A tryptophan sits in a loop just ahead of a helix in the chloroplastic-like Clp protease-related protein At4g12060 from Malpighiales. It offers a binder two kinds of grip: a broad ring to pack against and a backbone to hydrogen bond with. A 64-residue minibinder was modelled at this site and mutated by a script, each variant being built on the current lead and compared with it. All the complexes and binding outcomes here were computed, not measured.

The target, possibly a single domain of the protein: MSQFYLLYPPSKGNNPSKNVTVLSTLPTKKYTSQNIPKWSARAIRSFGLGELEARKLKYPNTGTDALLMGILIEGTSPAAKFLRANGITFFKVREETVNLLGKSEMYFFSPEHPPLTEQAQRALDWAVEEKLKSGDSGEITTTHILLGTWSEKESAGRKILETLGFNDDKAKEVAESMNEDVALSFK

The starting binder: MSFEYFRSFIKWLIRRVLSSGSLSSEEQRRIFRELILQIASVYDGVDDEDIEAKLRLFDEARRQ

Structure prediction before any mutation:
Amino acid sequence: MSQFYLLYPPSKGNNPSKNVTVLSTLPTKKYTSQNIPKWSARAIRSFGLGELEARKLKYPNTGTDALLMGILIEGTSPAAKFLRANGITFFKVREETVNLLGKSEMYFFSPEHPPLTEQAQRALDWAVEEKLKSGDSGEITTTHILLGTWSEKESAGRKILETLGFNDDKAKEVAESMNEDVALSFK
Amino acid sequence: MSFEYFRSFIKWLIRRVLSSGSLSSEEQRRIFRELILQIASVYDGVDDEDIEAKLRLFDEARRQ
């Protein structure tokens, strides 16, 4: 279970999404010069494509919806293939994003590099913490990003997945196909 | 797709590295550089100036 949001800078006042007392939150596994989590090339490309899609939609932020779209735009990862095999395609996800988030073309001018939402940051934190808990081998993959998106219950990416038929059983299935050593800790 | 589209990821990554409280500032900077090089290896045409620009973002964030 990922429990660390210490990567975010403190906001003015306490971070409202923090679920942690700073003094009591200790990383399960600390970075060292020899314990740096590696990202798969597909995960790196998926993230970049997601930020680009948020910009194309003129959204002010890169949310979990953008992370999800990036996975499907890249299209070659096991997570992307799993989603399509379950009828969850890029164009359906993009359509549902617009349905959920409303009139995107009339937002305030979108930044050239839309910053991550808090929820998207937590989804990435989840992906890293899950990799660290499962051991030192392998890479952070698009499956970790998908499951991190799923773990953010109120985020746009989670809601879109639910609308398109994704559920806890499918999340368990994709997690088990990843390595069977992943503990499912969704809440 | 270009390396500049990673700015939001880079900002998140900076925060992730800075919260590694067991590491010295120099170790954090070196680790951040290694991660940036890993990301850059996915793309063609990333030069030393692109890498140094990201390191400046890291150094600035560390001072805040």

The binder's first helix supplied most of the contacts. Its Phe6 lay against the target's Ile44, Phe47 and Gly48, its Phe9 and Trp12 met that tryptophan, Trp39, and its Arg16 formed salt bridges with the target's Asp125 and Glu129. The second helix ran along the target's stretch from Ile36 to Arg45.

The first variant, M1E, was predicted to bind about as tightly as the starting design. The binder's N-terminal methionine had rested on the target's Arg45, Gly48 and Leu49, whereas glutamate only grazed Leu52. Binder Trp12 gained a hydrogen bond to the backbone of target Gln121, which may have offset the lost packing.

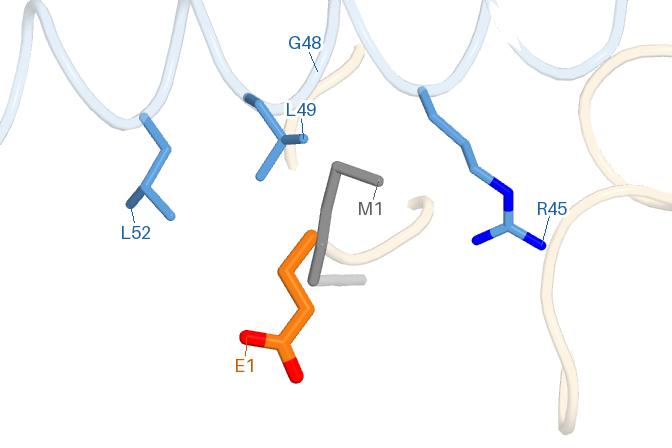
M1E beside target Arg45, Gly48, Leu49 and Leu52, with the old side chain gray, the new one orange and target residues blue. These views use one predicted model apiece and draw its polar contacts as dashes; the description keeps to bonds found in a majority of the models.

Pairing R15K with E34L left the calculation indifferent. In the first helix, lysine turned arginine's faint contact with target Gln121 into a hydrogen bond. In the second, leucine brushed target Ile36 as lightly as glutamate had. The binder shifted, but neither mutation was carried forward.

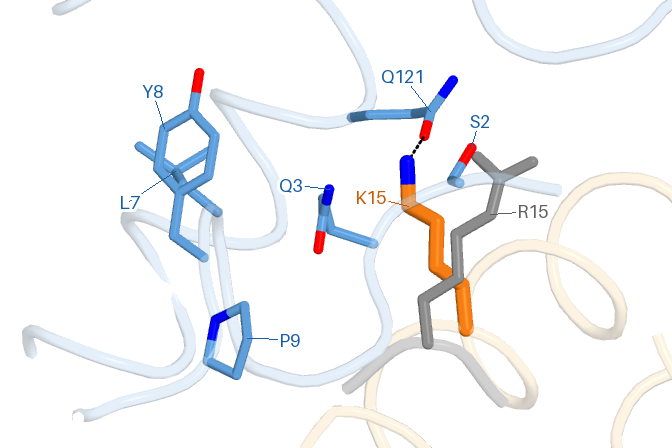
R15K near target Tyr8 and Gln121.

R16F with Q38F was predicted to destabilize the complex severely. No reliable pose emerged, so the new contacts could not be read. Phenylalanine could reproduce neither Arg16's two salt bridges nor the hydrogen bond from binder Gln38, in the second helix, to the backbone of target Trp39. Either loss might have been responsible.

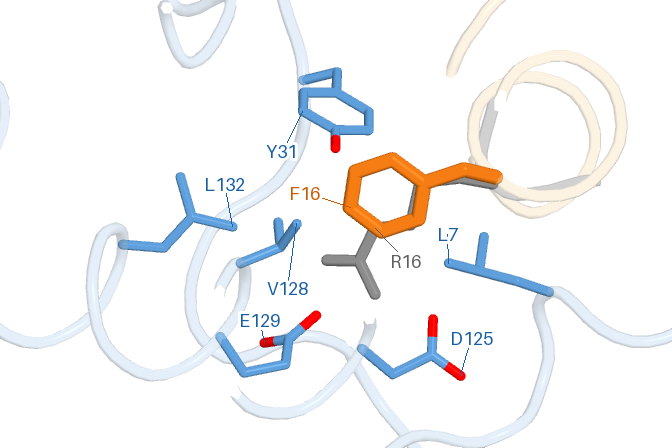
R16F laid onto the earlier pose, with target Tyr31, Asp125, Val128 and Glu129.

Q38I on its own was predicted to bind far more weakly. Isoleucine still leaned on target Lys38, as glutamine had, but it had no amide to bond with the Trp39 backbone. Binder Tyr43 also lost touch with target Ile44. The missing hydrogen bond was the likeliest cause, since a backbone group covered by a nonpolar side chain can lose water without gaining a partner.

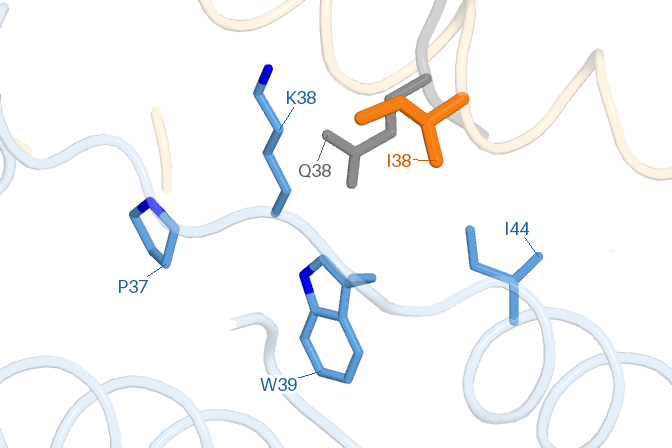
Q38I beside target Pro37, Lys38, Trp39 and Ile44.

S19A, at the end of the first helix, was expected to make little difference. Serine had made no lasting contact, and the alanine's backbone formed a hydrogen bond with target Lys30. Binder Trp12 again reached the backbone of target Gln121, but these additions were not enough to displace the current lead.

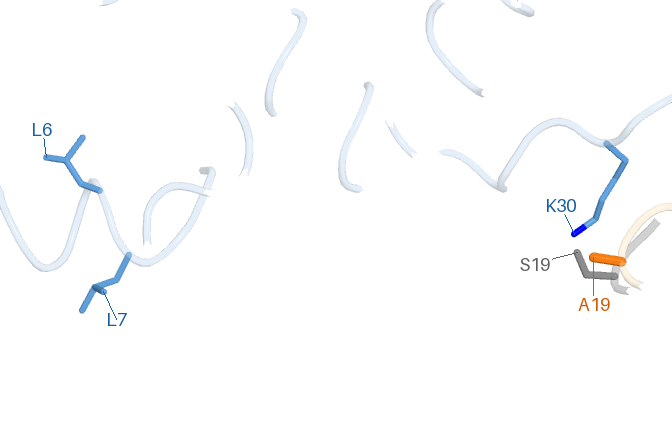
S19A near target Leu6, Leu7 and Lys30.

The calculation strongly disfavored E4R combined with Q38I. Arginine removed a like-charge pairing between binder Glu4 and target Glu112, but the backbone hydrogen bond to target His113 went too. The pose moved, and the isoleucine held no steady contact. Because Q38I had been so costly alone, this variant said little about E4R.

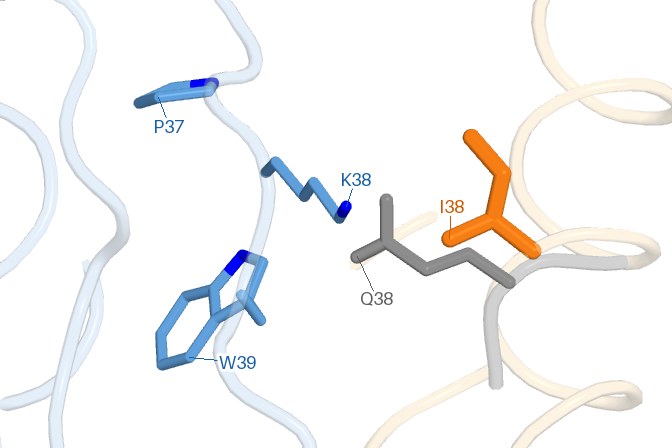
Q38I in the double variant, with target Pro37, Lys38 and Trp39.

With R7F, predicted binding stayed about level. Both arginine and phenylalanine lay against target His113, suggesting that this first-helix contact did not require a charge. Packing of binder Arg16 on target Tyr31 and of binder Tyr43 on target Ile44 disappeared without evident net cost.

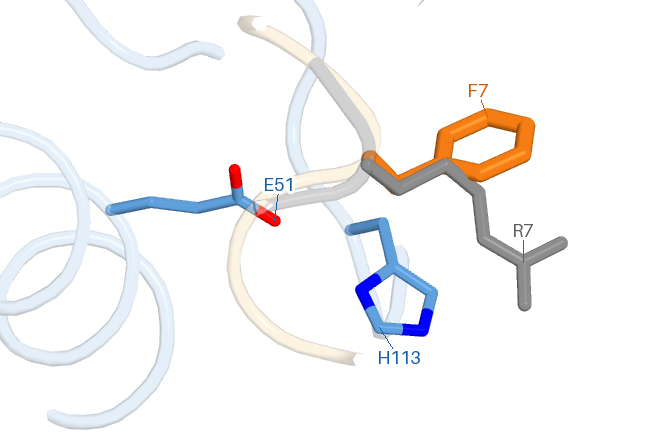
R7F beside target Glu51 and His113.

R15V was likewise expected neither to help nor to hurt. Arginine had only skimmed the target's Tyr8 and Gln121, and the shorter valine made no regular contact. Neighboring binder Arg16 lost some packing and its salt bridge to target Glu129, so that bridge appeared dispensable while the one to Asp125 remained.

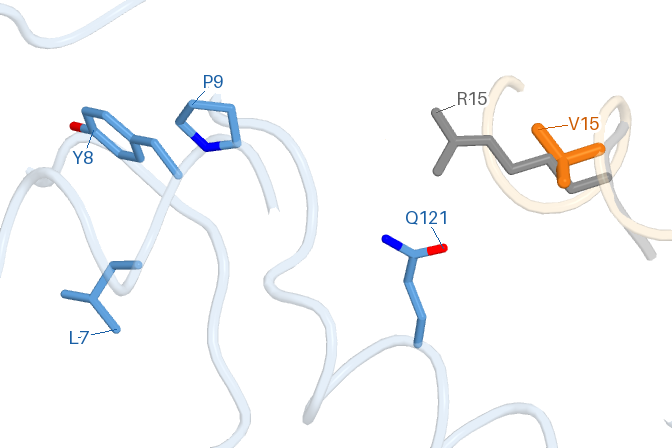
R15V near target Tyr8, Pro9 and Gln121.

For Y5T, the predicted stability of the complex hardly changed. The first-helix tyrosine had covered target Leu52 and Arg55 and hydrogen bonded to the latter, while threonine merely brushed Gly48, Glu51 and His113. The contacts did not explain why losing so much cost so little.

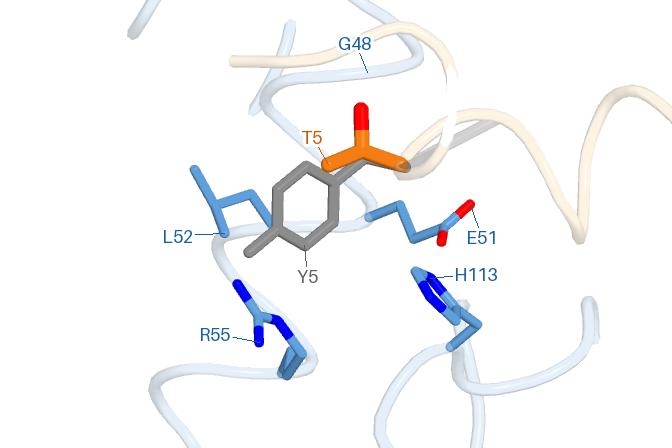
Y5T with target Gly48, Glu51, Leu52, Arg55 and His113.

The variant carrying M1L and S19R was predicted to bind more tightly, and it became the current lead. Leucine settled on the target's Gly48, Leu49 and Leu52, a nonpolar patch suited to its side chain. Arginine, replacing an idle serine, made a salt bridge with target Asp125 and a backbone hydrogen bond to Lys30. Alanine had made that backbone bond without benefit, which pointed to the salt bridge or the leucine, though neither mutation was tested alone.

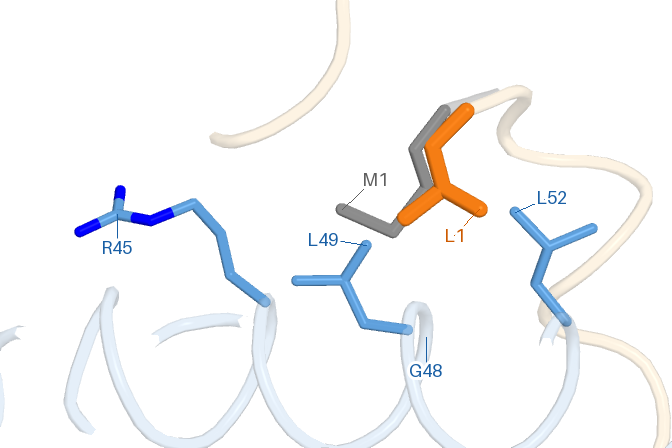
M1L beside target Arg45, Gly48, Leu49 and Leu52.

S8P was neither favored nor disfavored by the calculation. Serine had hydrogen bonded to target Glu51 through both backbone and side chain. Proline could donate neither bond, but it nestled against the target's Glu51, His113 and Pro115, while binder Tyr5 gained contacts with Glu51 and Arg55. Packing may have compensated for the lost bonds, and serine stayed.

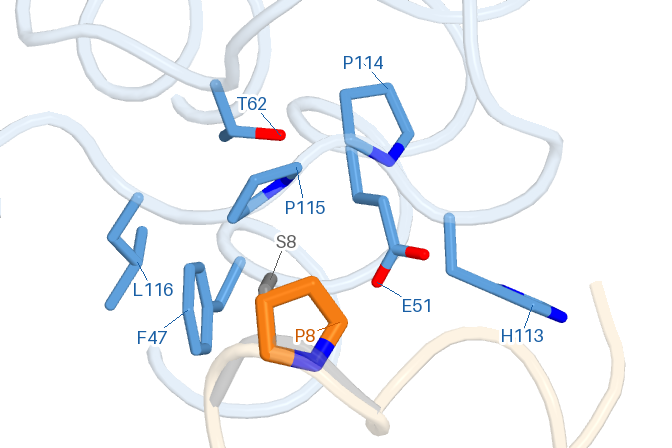
S8P among target Glu51, His113, Pro114 and Pro115.

Q38N was predicted to stabilize the complex and took over as the current lead. Asparagine, one carbon shorter than glutamine, kept both the packing on target Lys38 and the hydrogen bond to the Trp39 backbone. Binder Val17 and Ile31 also picked up contacts with target Tyr31. The shorter amide may have let the second helix sit more snugly while preserving the bond that isoleucine could not make.

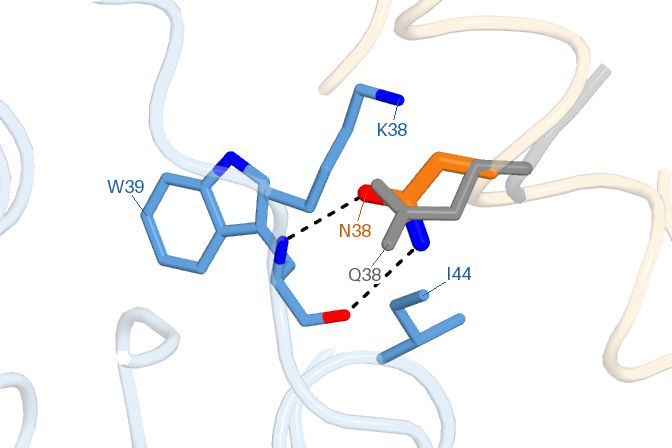
Q38N beside target Lys38, Trp39 and Ile44.

Together, F6W and V42I were expected to hurt, and both were dropped. Tryptophan met the same target residues as phenylalanine: Ile44, Phe47 and Gly48. In the second helix, isoleucine kept valine's contacts with target Ala41 and Ile44 but lost Arg45, and binder Glu4 gave up its backbone bond to target His113. Both mutations added bulk against one target helix, so crowding was plausible, but the blame could not be divided.

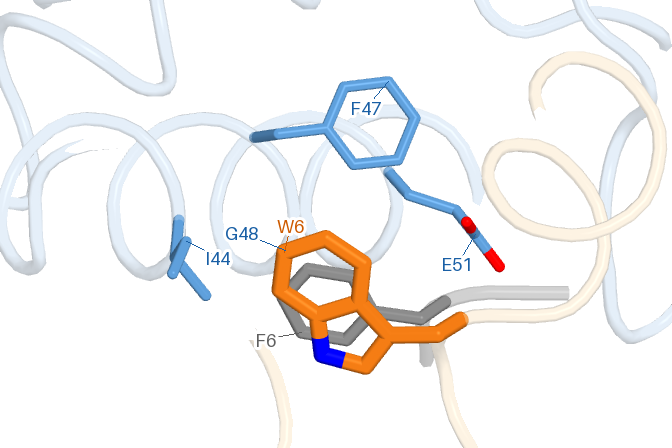
F6W against target Ile44, Phe47, Gly48 and Glu51.

L35R with N38V was predicted to bind much more weakly. Where the binder's leucine had packed on target Tyr31 and Ile36, arginine bonded to the Ile36 backbone but brought its positive charge close to target Lys38. Valine lost the hydrogen bond to the Trp39 backbone, and the pose shifted. That loss echoed Q38I, although charge repulsion may have added to the penalty.

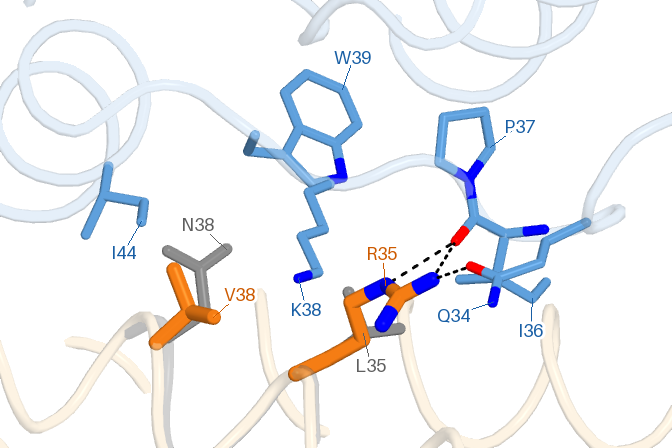
L35R and N38V near target Ile36, Lys38 and Trp39, with the old binder laid onto the new pose.

Y5S left predicted binding essentially unchanged. Serine gave up tyrosine's contacts with target Leu52 and Arg55 and only grazed Gly48, Glu51 and His113. As with threonine, the result suggested that the ring contributed less than its contacts implied. The current lead kept its tyrosine.

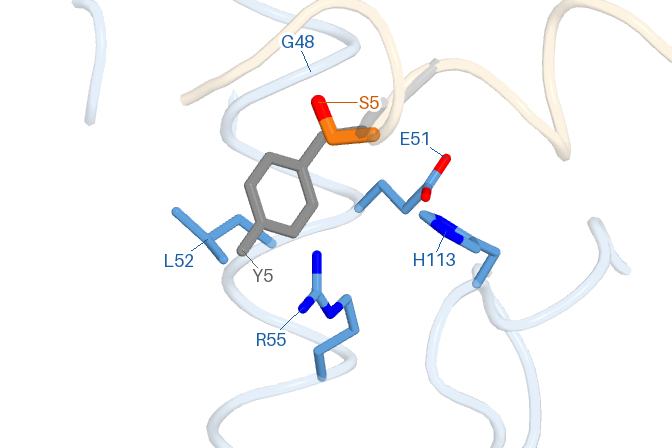
Y5S with target Gly48, Glu51, Leu52, Arg55 and His113.

The calculation favored L35Q with I39V, and both were carried forward. Glutamine retained leucine's packing on target Ile36 and added hydrogen bonds to Trp39 and to the backbones of Ile36 and Pro37. Valine drew back from target Ile44. As the pose shifted, binder Arg15 gained a salt bridge with target Glu118, while several contacts with target Tyr31 faded. A neutral amide seemed well suited to this loop, offering hydrogen bonds without repelling Lys38, but its share of the gain was not isolated.

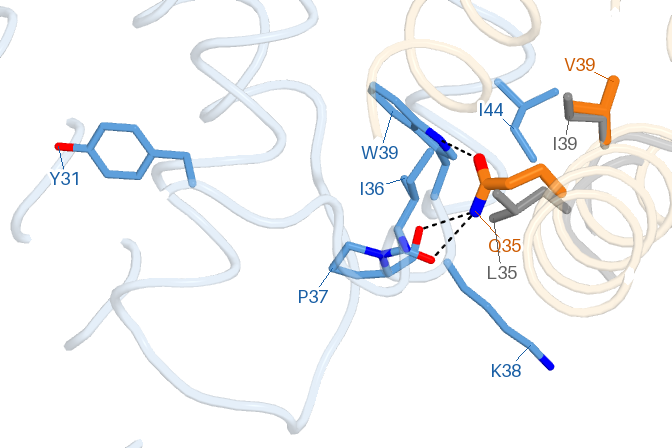
L35Q and I39V with target Tyr31, Ile36, Pro37, Lys38, Trp39 and Ile44.

That variant was the best overall. With M1L, S19R, L35Q, Q38N and I39V, it had a confidently modelled interface and was predicted to bind far more tightly than the starting design.

Its sequence: LSFEYFRSFIKWLIRRVLRSGSLSSEEQRRIFREQILNVASVYDGVDDEDIEAKLRLFDEARRQ

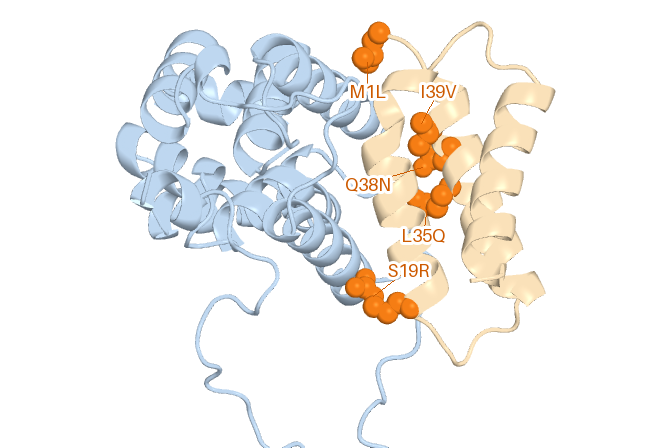
The final complex, with the target pale blue, the binder pale orange and the mutated side chains as orange spheres.

Above all, the predictions favored a binder that hydrogen bonded to the target's Ile36 to Trp39 loop. Binder position 38 called for an amide, with asparagine preferred to glutamine, and every variant with a nonpolar residue there fared far worse. Glutamine at binder position 35 extended that network in the best design.

The favored designs also kept an aromatic core, with Phe6 on the target's Ile44, Phe47 and Gly48, and Phe9 and Trp12 on its Trp39. Those last two were never mutated, so their importance rested on contacts alone. Leucine at position 1 and valine at 42 added nonpolar packing, while arginines at 15, 16 and 19 met the target's acidic Glu118, Asp125 and Glu129. Binder positions 5, 7, 8 and 15 tolerated the substitutions tried. The predictions argued against losing the amide at 38 and, less certainly, against enlarging positions 6 and 42 together or placing a positive charge beside the target's Lys38.